The target is a FeoA domain from Bacillota.

Target sequence: MNVAQAKVGVSYIVNKINLTGALERRLEMLGMTSGVKLEVLNKKNHGAVILKVRGTRFAVGREIAEAIEIGGNKDE

Starting antibody Fv, with heavy (HC) and light (LC) chains each numbered sequentially: VH: EVQLQESGAELMKPGASVKISCKATGYTFTSFFIEWIKQRPGHSLEWIGEINPKTGKTYYNEKVKGKVTFTADASSNTAYMQLSSLTSEDSAVYYCARLLFDSAYWGQGTTLTVSS VL: DIELTQSPATLSVTPGDSVSLSCRASQSVGSVLHWYQQKSHESPRLLIKYASSRASGIPSRFSGSGSGTDFTLSINSVETEDFGVYFCQQIYGDVITFGGGTKLDIK

The two are predicted to dock like this:
Amino acid sequence: MNVAQAKVGVSYIVNKINLTGALERRLEMLGMTSGVKLEVLNKKNHGAVILKVRGTRFAVGREIAEAIEIGGNKDE
Amino acid sequence: EVQLQESGAELMKPGASVKISCKATGYTFTSFFIEWIKQRPGHSLEWIGEINPKTGKTYYNEKVKGKVTFTADASSNTAYMQLSSLTSEDSAVYYCARLLFDSAYWGQGTTLTVSS
Amino acid sequence: DIELTQSPATLSVTPGDSVSLSCRASQSVGSVLHWYQQKSHESPRLLIKYASSRASGIPSRFSGSGSGTDFTLSINSVETEDFGVYFCQQIYGDVITFGGGTKLDIK
């Protein structure tokens, strides 16, 4: 599944990021790499998703959210 | 509050080198790229490249390769851009910036004038 | 590199007019396109993120639309504070690029 399909208030494990170039390296800079926990804080109209990774909150648009594969959700 | 403070204006002669600084406050310096952008008078913004302040890894626009060198000092929360072999084409305002998917923070700009 | 072509280069309007500014990408950037405003002697200010989402504090008279290669920034009822230069920017490709800008002038 991907971040666009994720449920608000649930934490997931990043499986794969299907992006290249500047988008990929910006996500990696924020600590979003395979095996890292992310928390879905909110979803907005138009498909934007508000995430928290390693204490940093940021929003990604629909296309970026669809490119972040997640799984192994451990809702704690 | 995120702030990027650049060093002051520079007046340089052709052939010299200059180092522009960008001090970051209000956030964890090593968690975000620092971007460098050039704006010549009457021209648009041109991305020069970026540095990962945690690792020191750099990405340069190929058009400026060999002209610029980026460094970062995590102990002082400061990024640097060095320009070498200055020509009049290097006269511009240089911005440091923190650009992300959903936010942008810009320094105030450093004006570089190269004249003989 | 992904080229961004803005048109028109200059747009002269009277306060109260509604205007549209165009940005065209040389290849698809999806909706990962941002708009900035730059006033004389100032740093750029983020207006619109992801083609259509207003940044914090941006008045509702600013709106953005488009996806893929064709994007539009619209300003309903231009105010005197809106005059300046507008740039589009993409972060989709390996090289971050900006459009050439549209200068919004008072008529």
């Amino acid at each position: 599944m991907n971040v666009a399909q994720a449920k608000v208030g649930v934490s997931y494990i990043v499986n794969k990021i299907n992006l290249t170039g500047a988008l990929e390296r910006r996500l990696e800079m924020l600590g979003m790499t395979s095996g890292v926990k992310l928390e879905v804080l909110n979803k907005k109209n138009h498909g934007a998703v508000i995430l928290k990774v390693r204490g940093t909150r940021f929003a990604v648009g629909r296309e970026i959210a669809e490119a972040i594969e997640i799984g192994g959700n451990k809702d704690e | 509050e995120v702030q990027l403070q650049e060093s002051g204006a520079e007046l340089m002669k052709p052939g010299a080198s200059v180092k522009i600084s960008c001090k970051a406050t209000g956030y964890t310096f090593t968690s975000f790229f620092i971007e460098w952008i050039k704006q010549r008078p009457g021209h648009s913004l041109e991305w020069i490249g970026e540095i990962n302040p945690k690792t020191g890894k750099t990405y340069y626009n190929e058009k400026v390769k060999g002209k610029v060198t980026f460094t970062a000092d995590a102990s002082s929360n400061t990024a640097y851009m060095q320009l070498s072999s200055l020509t009049s084409e290097d006269s511009a305002v240089y911005y440091c910036a923190r650009l992300l998917f959903d936010s942008a923070y810009w320094g105030q700009g450093t004006t570089l004038t190269v004249s003989s | 590199d992904i080229e961004l072509t803005q048109s028109p280069a200059t747009l002269s309007v009277t306060p109260g007019d509604s205007v549209s500014l165009s940005c065209r990408a040389s290849q698809s950037v999806g909706s990962v396109l941002h708009w900035y405003q730059q006033k004389s002697h100032e740093s750029p200010r983020l207006l619109i993120k992801y083609a259509s989402s207003r940044a914090s504090g941006i008045p509702s008279r600013f709106s953005g639309s488009g996806s893929g290669t064709d994007f539009t920034l619209s300003i309903n009822s231009v105010e005197t504070e809106d005059f300046g230069v507008y740039f589009c920017q993409q972060i989709y490709g390996d090289v971050i690029t900006f459009g050439g800008g549209t200068k919004l002038d008072i008529k």

All structures and effects described here come from prediction rather than measurement, and real binding may differ.

## Step 1: LC 31 and 93

In the variant with LC S to N at position 31 and G to S at position 93, the predicted interaction is weakened. LC S31 hydrogen bonds to target E63, whereas the longer asparagine only grazes it. LC 93 stays marginal to target A22. The lost bond may outweigh a new salt bridge between LC D94 and target R25. The starting design remains the parent sequence.

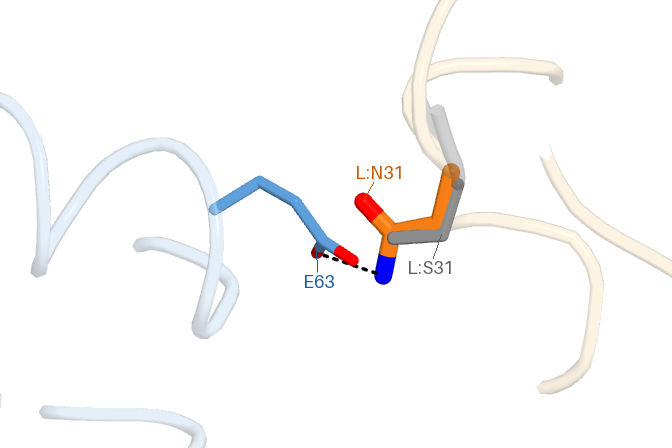
LC S to N at position 31 beside target E63, with the old side chain gray, the new one orange and target residues blue. Each close-up shows one of several predicted models, with close polar atoms joined by dashes; the text goes by what most predictions agree on, which may be fewer bonds.

## Step 2: HC 31 and LC 94

Following HC S to T at position 31 and LC D to S at position 94, predicted binding is enhanced. HC T31 lightly touches target T56 as well as M29 and L30. LC 94 keeps its backbone hydrogen bond to target R25, which needs no acidic side chain, and the HC L99 backbone gains one to target R26. The mutations' separate contributions are unknown, and both enter the parent sequence.

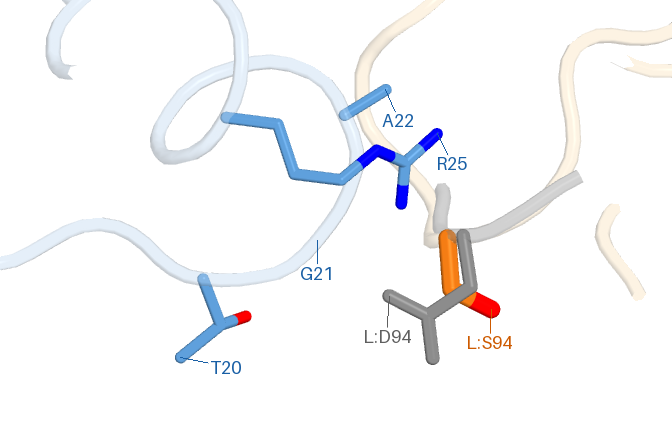
LC D to S at position 94, with target T20, G21, A22 and R25.

## Step 3: HC 31, 59 and 99, LC 30

With HC T to S at position 31, Y to R at position 59 and L to V at position 99, plus LC G to N at position 30, the modelled association deteriorates sharply. HC R59 puts a positive charge beside target R25, where tyrosine packs without repulsion, and HC V99 loses the backbone bond to target R26. Either could be costly. HC S31 and LC N30 make only faint contacts. The parent sequence is kept.

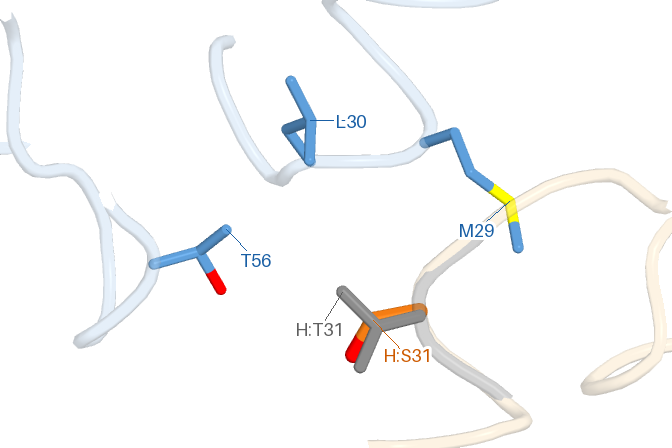
HC T to S at position 31, with target M29, L30 and T56.

## Step 4: LC 30

Upon mutation of LC G to W at position 30, the complex is predicted to form more readily. Glycine in this CDR-L1 position scarcely reaches target E63, while tryptophan packs against both E63 and the loop residue L19. The large ring probably covers hydrophobic surface that was unused. LC W30 joins the parent sequence.

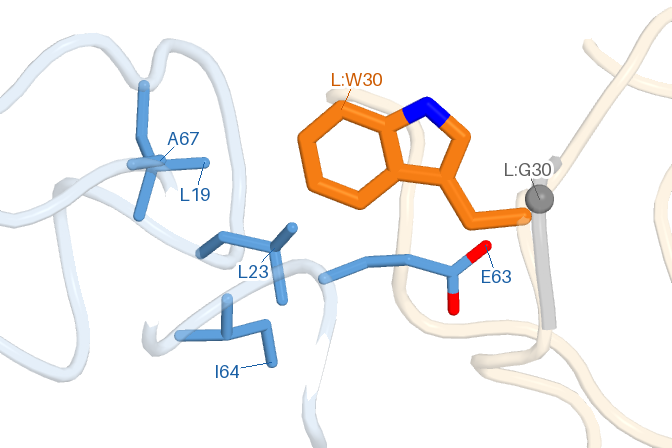
LC G to W at position 30, with target L19, L23, E63, I64 and A67.

## Step 5: LC 92

LC Y to F at position 92 leaves the antibody an about equally good binder in the prediction. Tyrosine skims target T20, A22 and L23, and phenylalanine settles against L23. The hydroxyl appears dispensable, but the closer packing brings no clear benefit, and the parent sequence is unchanged.

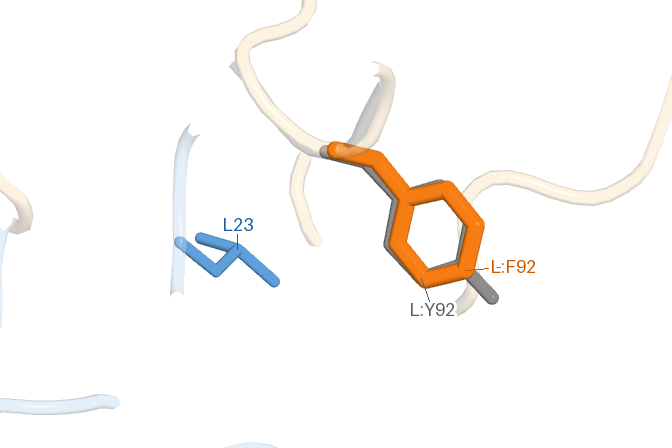
LC Y to F at position 92, with target L23.

## Step 6: HC 33 and 99, LC 50 and 92

In the variant with HC F to L at position 33 and L to F at position 99, plus LC Y to F at positions 50 and 92, the predicted interaction is strengthened. HC L33 still packs on target R25, R26 and M29, and HC F99 retains the backbone bond to R26. LC F50 gives up a hydrogen bond to the target G61 backbone but stays against V60 and I64, while LC F92 is peripheral.

The gain may come from neighbors shifting: HC L100 and D102 now pack on target F58, and LC I96 on target A22, although HC F32 leaves target L30. No single mutation can be credited, and all four pass into the parent sequence.

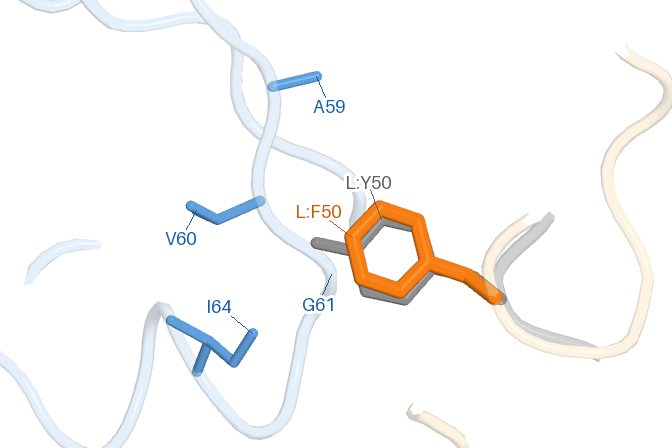
LC Y to F at position 50, with target A59, V60, G61 and I64.

## Step 7: HC 102 and LC 91

Following HC D to E at position 102 and LC I to V at position 91, predicted binding is greatly reduced. HC D102 packs on target F58 and A59 and hydrogen bonds to the A59 backbone. Glutamate keeps the charge but loses this fit, perhaps through its extra length. LC 91 shifts from target L23 to R26, and the HC L100 and LC I96 contacts gained in step 6 disappear. Neither mutation is retained.

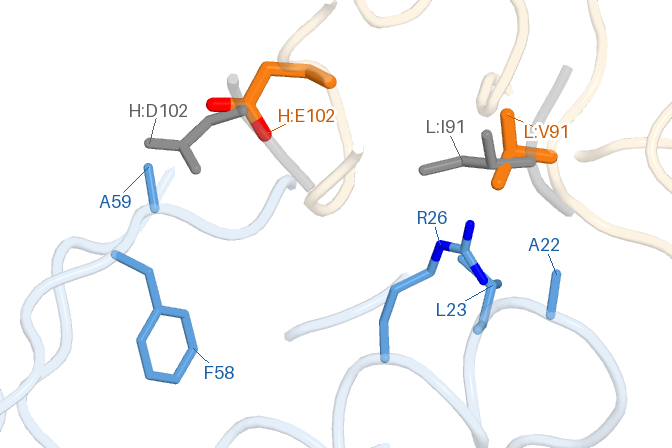
LC I to V at position 91 and HC D to E at position 102, with target A22, L23, R26, F58 and A59.

## Step 8: LC 30

With LC W to Y at position 30, the modelled association deteriorates. Tyrosine packs on target E63 but no longer on L19. Nearby, LC S31 loses its backbone bond to E63, and LC V32 its packing on target I64. As in step 4, tryptophan's reach appears to matter, and it stays in the parent sequence.

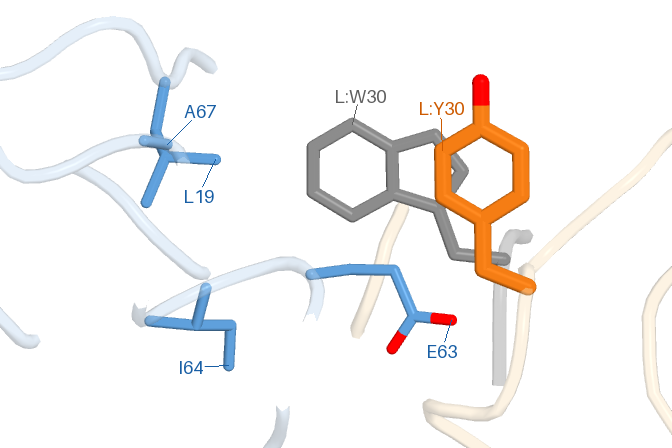
LC W to Y at position 30, with target L19, E63, I64 and A67.

## Step 9: HC 33 and 101, LC 91 and 94

Upon mutation of HC L to Y at position 33 and F to I at position 101, with LC I to A at position 91 and S to D at position 94, the complex is predicted to form far less readily. HC F101 in CDR-H3 lies between the target's helices and strand. Isoleucine picks up target L30 but loses L23, V60 and I64. HC Y33 loses target R26, and LC A91 only brushes L23. These packing losses probably outweigh a new hydrogen bond from LC D94 to the target G21 backbone. The parent sequence stands.

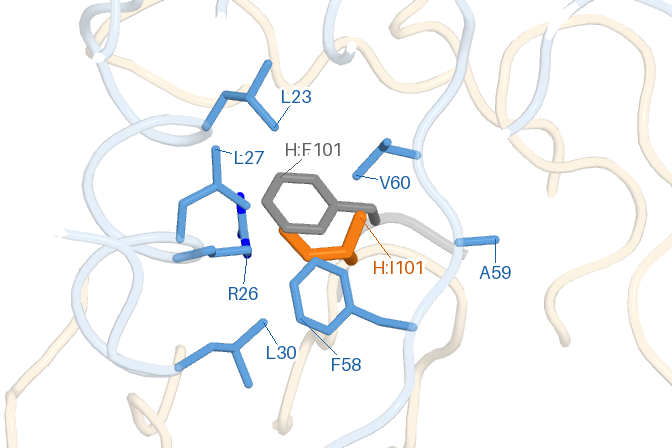
HC F to I at position 101, with target L23, R26, L27, L30, F58 and V60.

## Step 10: HC 33 and LC 31

HC L to V at position 33 with LC S to N at position 31 leaves a much weaker predicted binder. The shorter valine keeps target M29 but no longer packs on R25 or R26. LC N31 forfeits hydrogen bonding to target E63, as in step 1. Both losses plausibly contribute, and the variant is dropped.

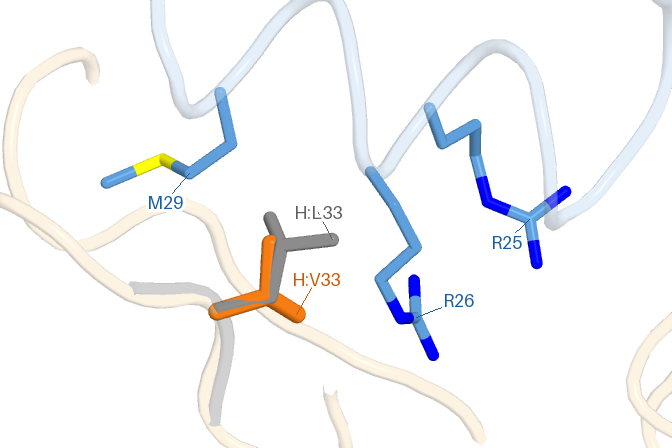
HC L to V at position 33, with target R25, R26 and M29.

## Step 11: HC 31, 33 and 102, LC 93

In the variant with HC T to P at position 31, L to Y at position 33 and D to E at position 102, plus LC G to S at position 93, the predicted interaction is greatly weakened. HC Y33 again misses target R26, and HC E102 again loses the bond to target A59. Beside the backbone-constraining proline, HC F32 moves from target T56 to M29. LC S93 preserves a backbone bond to target A22, so the HC mutations are the likelier cause. None is carried forward.

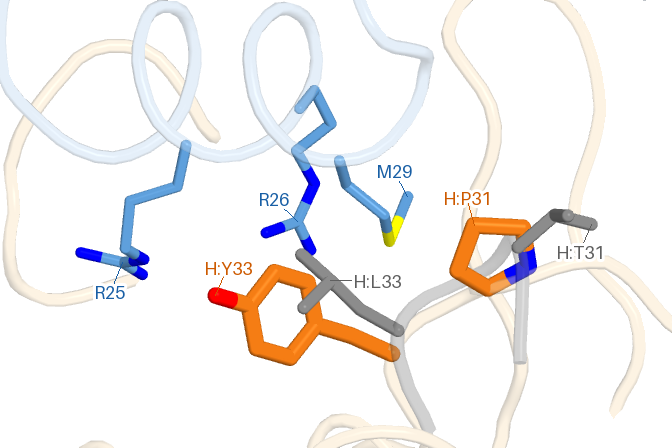
HC L to Y at position 33 and T to P at position 31, with target R25, R26 and M29.

## Step 12: HC 99

Following HC F to Y at position 99, predicted binding is greatly reduced. The backbone bond to target R26 passes from HC 99 to HC L100. HC D102 loses its hold on target F58 and A59, and HC L33 its packing on target R25. The added hydroxyl may displace CDR-H3, although the contacts do not show how. The parent sequence keeps phenylalanine.

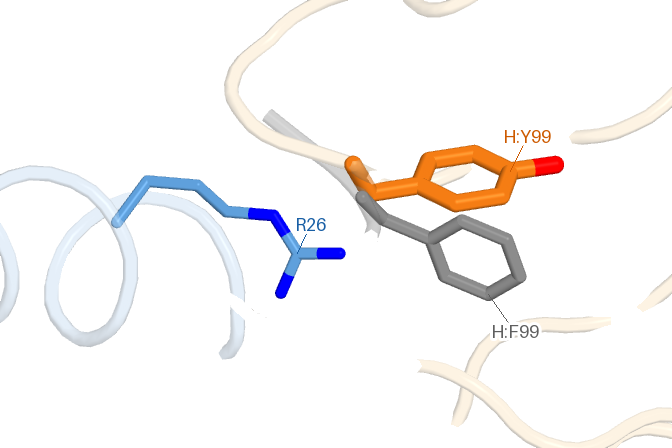
HC F to Y at position 99, with target R26.

## Step 13: HC 33 and 35, LC 93 and 94

With HC L to S at position 33 and E to A at position 35, plus LC G to T at position 93 and S to A at position 94, the modelled association deteriorates sharply. Alanine removes the HC E35 salt bridge to target R26, and HC S33 packs only on target M29. LC 93 and 94 lose their backbone bonds to target A22 and R25. The combined loss of grip on this helix is the likely cause, and the parent sequence is kept.

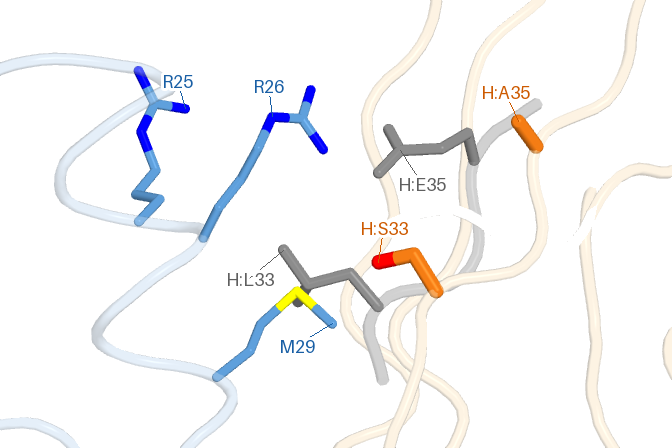
HC L to S at position 33 and E to A at position 35, with target R25, R26 and M29.

## Step 14: HC 32, 59, 101 and 102

Upon mutation of HC F to I at position 32, Y to I at position 59, F to Y at position 101 and D to Y at position 102, the complex is predicted to form far less readily. HC I32 loses target T56, while HC I59 still packs on target R25. HC Y101 gains a hydrogen bond to the target L23 backbone, and HC Y102 spreads over target A48, A59, V60 and G61 without bonding to A59. HC 100, 101 and 102 all stop packing on target F58, which the new contacts apparently cannot offset. The variant is set aside.

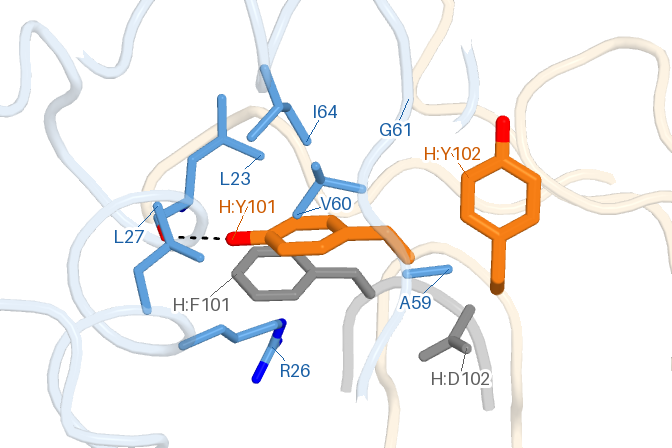
HC F to Y at position 101 and D to Y at position 102, with target L23, R26, L27, A59, V60, G61 and I64.

## Step 15: HC 32

HC F to S at position 32 leaves a much weaker predicted binder. Phenylalanine packs on target T56, whereas serine merely grazes M29. HC L100 also loses its packing on target R26, L30 and F58, suggesting that the ring supports CDR-H3 as well. HC F32 is retained.

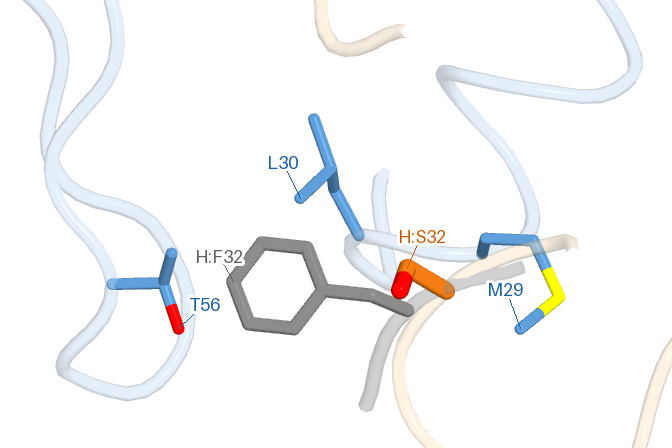
HC F to S at position 32, with target M29, L30 and T56.

## Step 16: HC 30 and 31

In the variant with HC T to I at position 30 and T to V at position 31, the predicted interaction is essentially preserved. Both positions remain at the rim near target M29, and HC V31 also brushes target L30 and T56. The added hydrophobic surface probably buries too little to help. The parent sequence is unchanged.

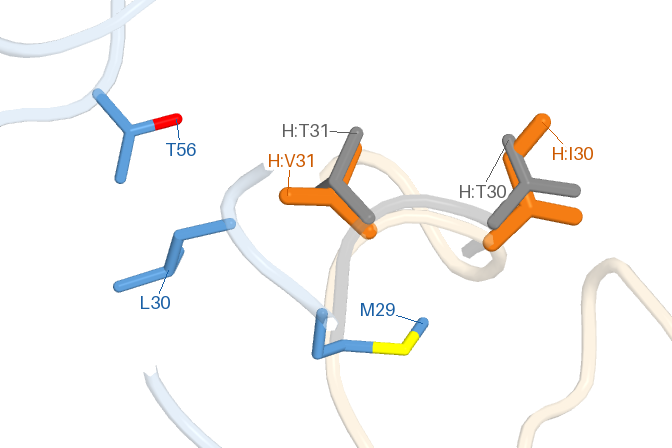
HC T to V at position 31 and T to I at position 30, with target M29, L30 and T56.

## Step 17: HC 59 and 101

Following HC Y to R at position 59 and F to D at position 101, predicted binding is greatly reduced. The variant cannot be placed reliably, so its contacts are unknown. In the parent arrangement, aspartate would bury a charge among target L23, L27, F58, V60 and I64, and arginine would face target R25. Both mutations are discarded.

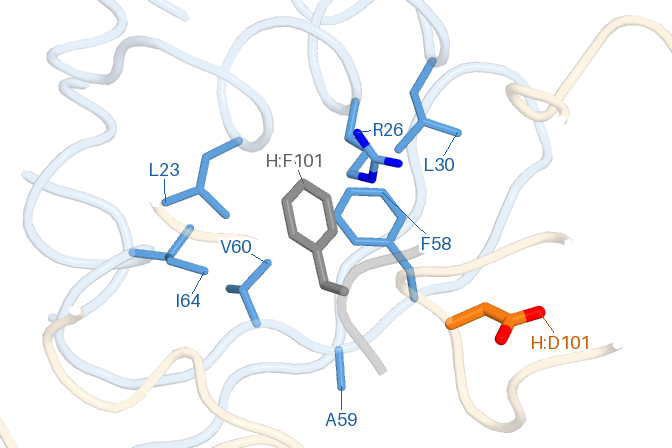
HC F to D at position 101, laid onto the parent pose, with target L23, R26, L30, F58, V60 and I64.

## Step 18: HC 50, 59 and 101, LC 31

With HC E to Y at position 50, Y to Q at position 59 and F to Q at position 101, plus LC S to R at position 31, the modelled association deteriorates sharply. Again, no dependable binding orientation emerges. Tyrosine cannot reproduce the HC E50 salt bridges to target R25 and R26, and polar HC Q101 seems ill suited to a hydrophobic site. The packing of HC Y59 on R25 and the bonds from LC S31 to target E63 may also suffer. The parent sequence is kept.

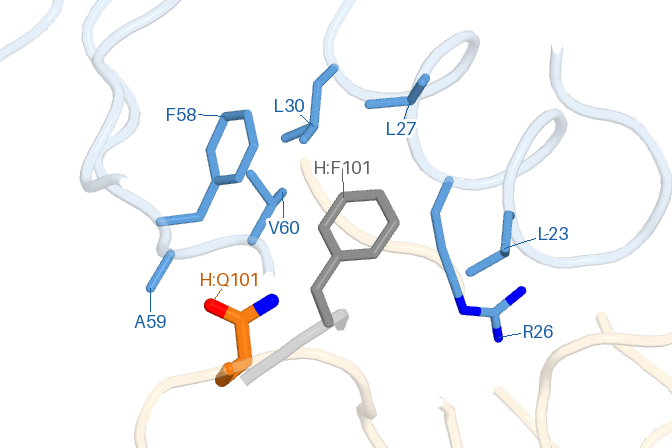
HC F to Q at position 101, laid onto the parent pose, with target L23, R26, L27, L30, F58 and V60.

## Final design and target preferences

The best design is the step 6 variant, which has a confidently modelled interface and is predicted to bind far better than the starting design. It carries HC T31, L33 and F99 and LC W30, F50, F92 and S94.

Final sequence: VH: EVQLQESGAELMKPGASVKISCKATGYTFTTFLIEWIKQRPGHSLEWIGEINPKTGKTYYNEKVKGKVTFTADASSNTAYMQLSSLTSEDSAVYYCARFLFDSAYWGQGTTLTVSS VL: DIELTQSPATLSVTPGDSVSLSCRASQSVWSVLHWYQQKSHESPRLLIKFASSRASGIPSRFSGSGSGTDFTLSINSVETEDFGVYFCQQIFGSVITFGGGTKLDIK

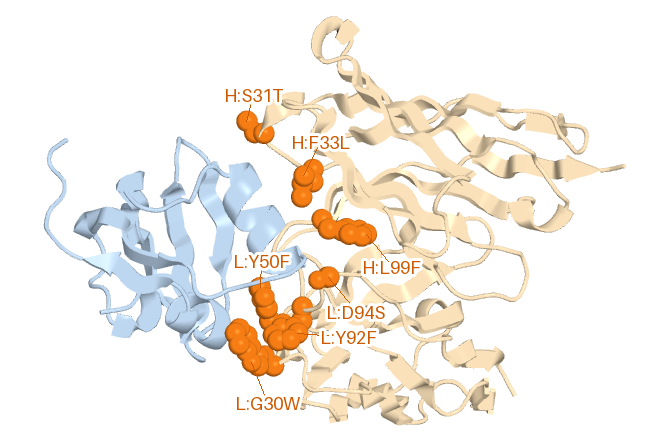
The final complex, with the target pale blue, the binder pale orange and side chains that differ from the start as orange spheres.

The predictions favor a hydrophobic center: HC F101 against target L23, L27, F58, V60 and I64, flanked by HC L100 and LC F50. Target R25 and R26 are met by acidic HC E50, with HC E35 also pairing with R26 and HC L33 and Y59 packing alongside. The short HC D102 suits the target A59 backbone, and the small LC S31 suits target E63. Single mutations give the clearest evidence, favoring tryptophan at LC 30 to reach target L19, phenylalanine over serine at HC 32, and phenylalanine over tyrosine at HC 99. HC 30, HC 31 and LC 92 tolerate the modest hydrophobic swaps of steps 5 and 16.

The predictions disfavor replacing HC F101, placing positive charge beside target R25, removing the acids facing R26, lengthening HC D102 or LC S31, and shrinking HC L33 or LC I91, although these warnings all rest on variants with several mutations.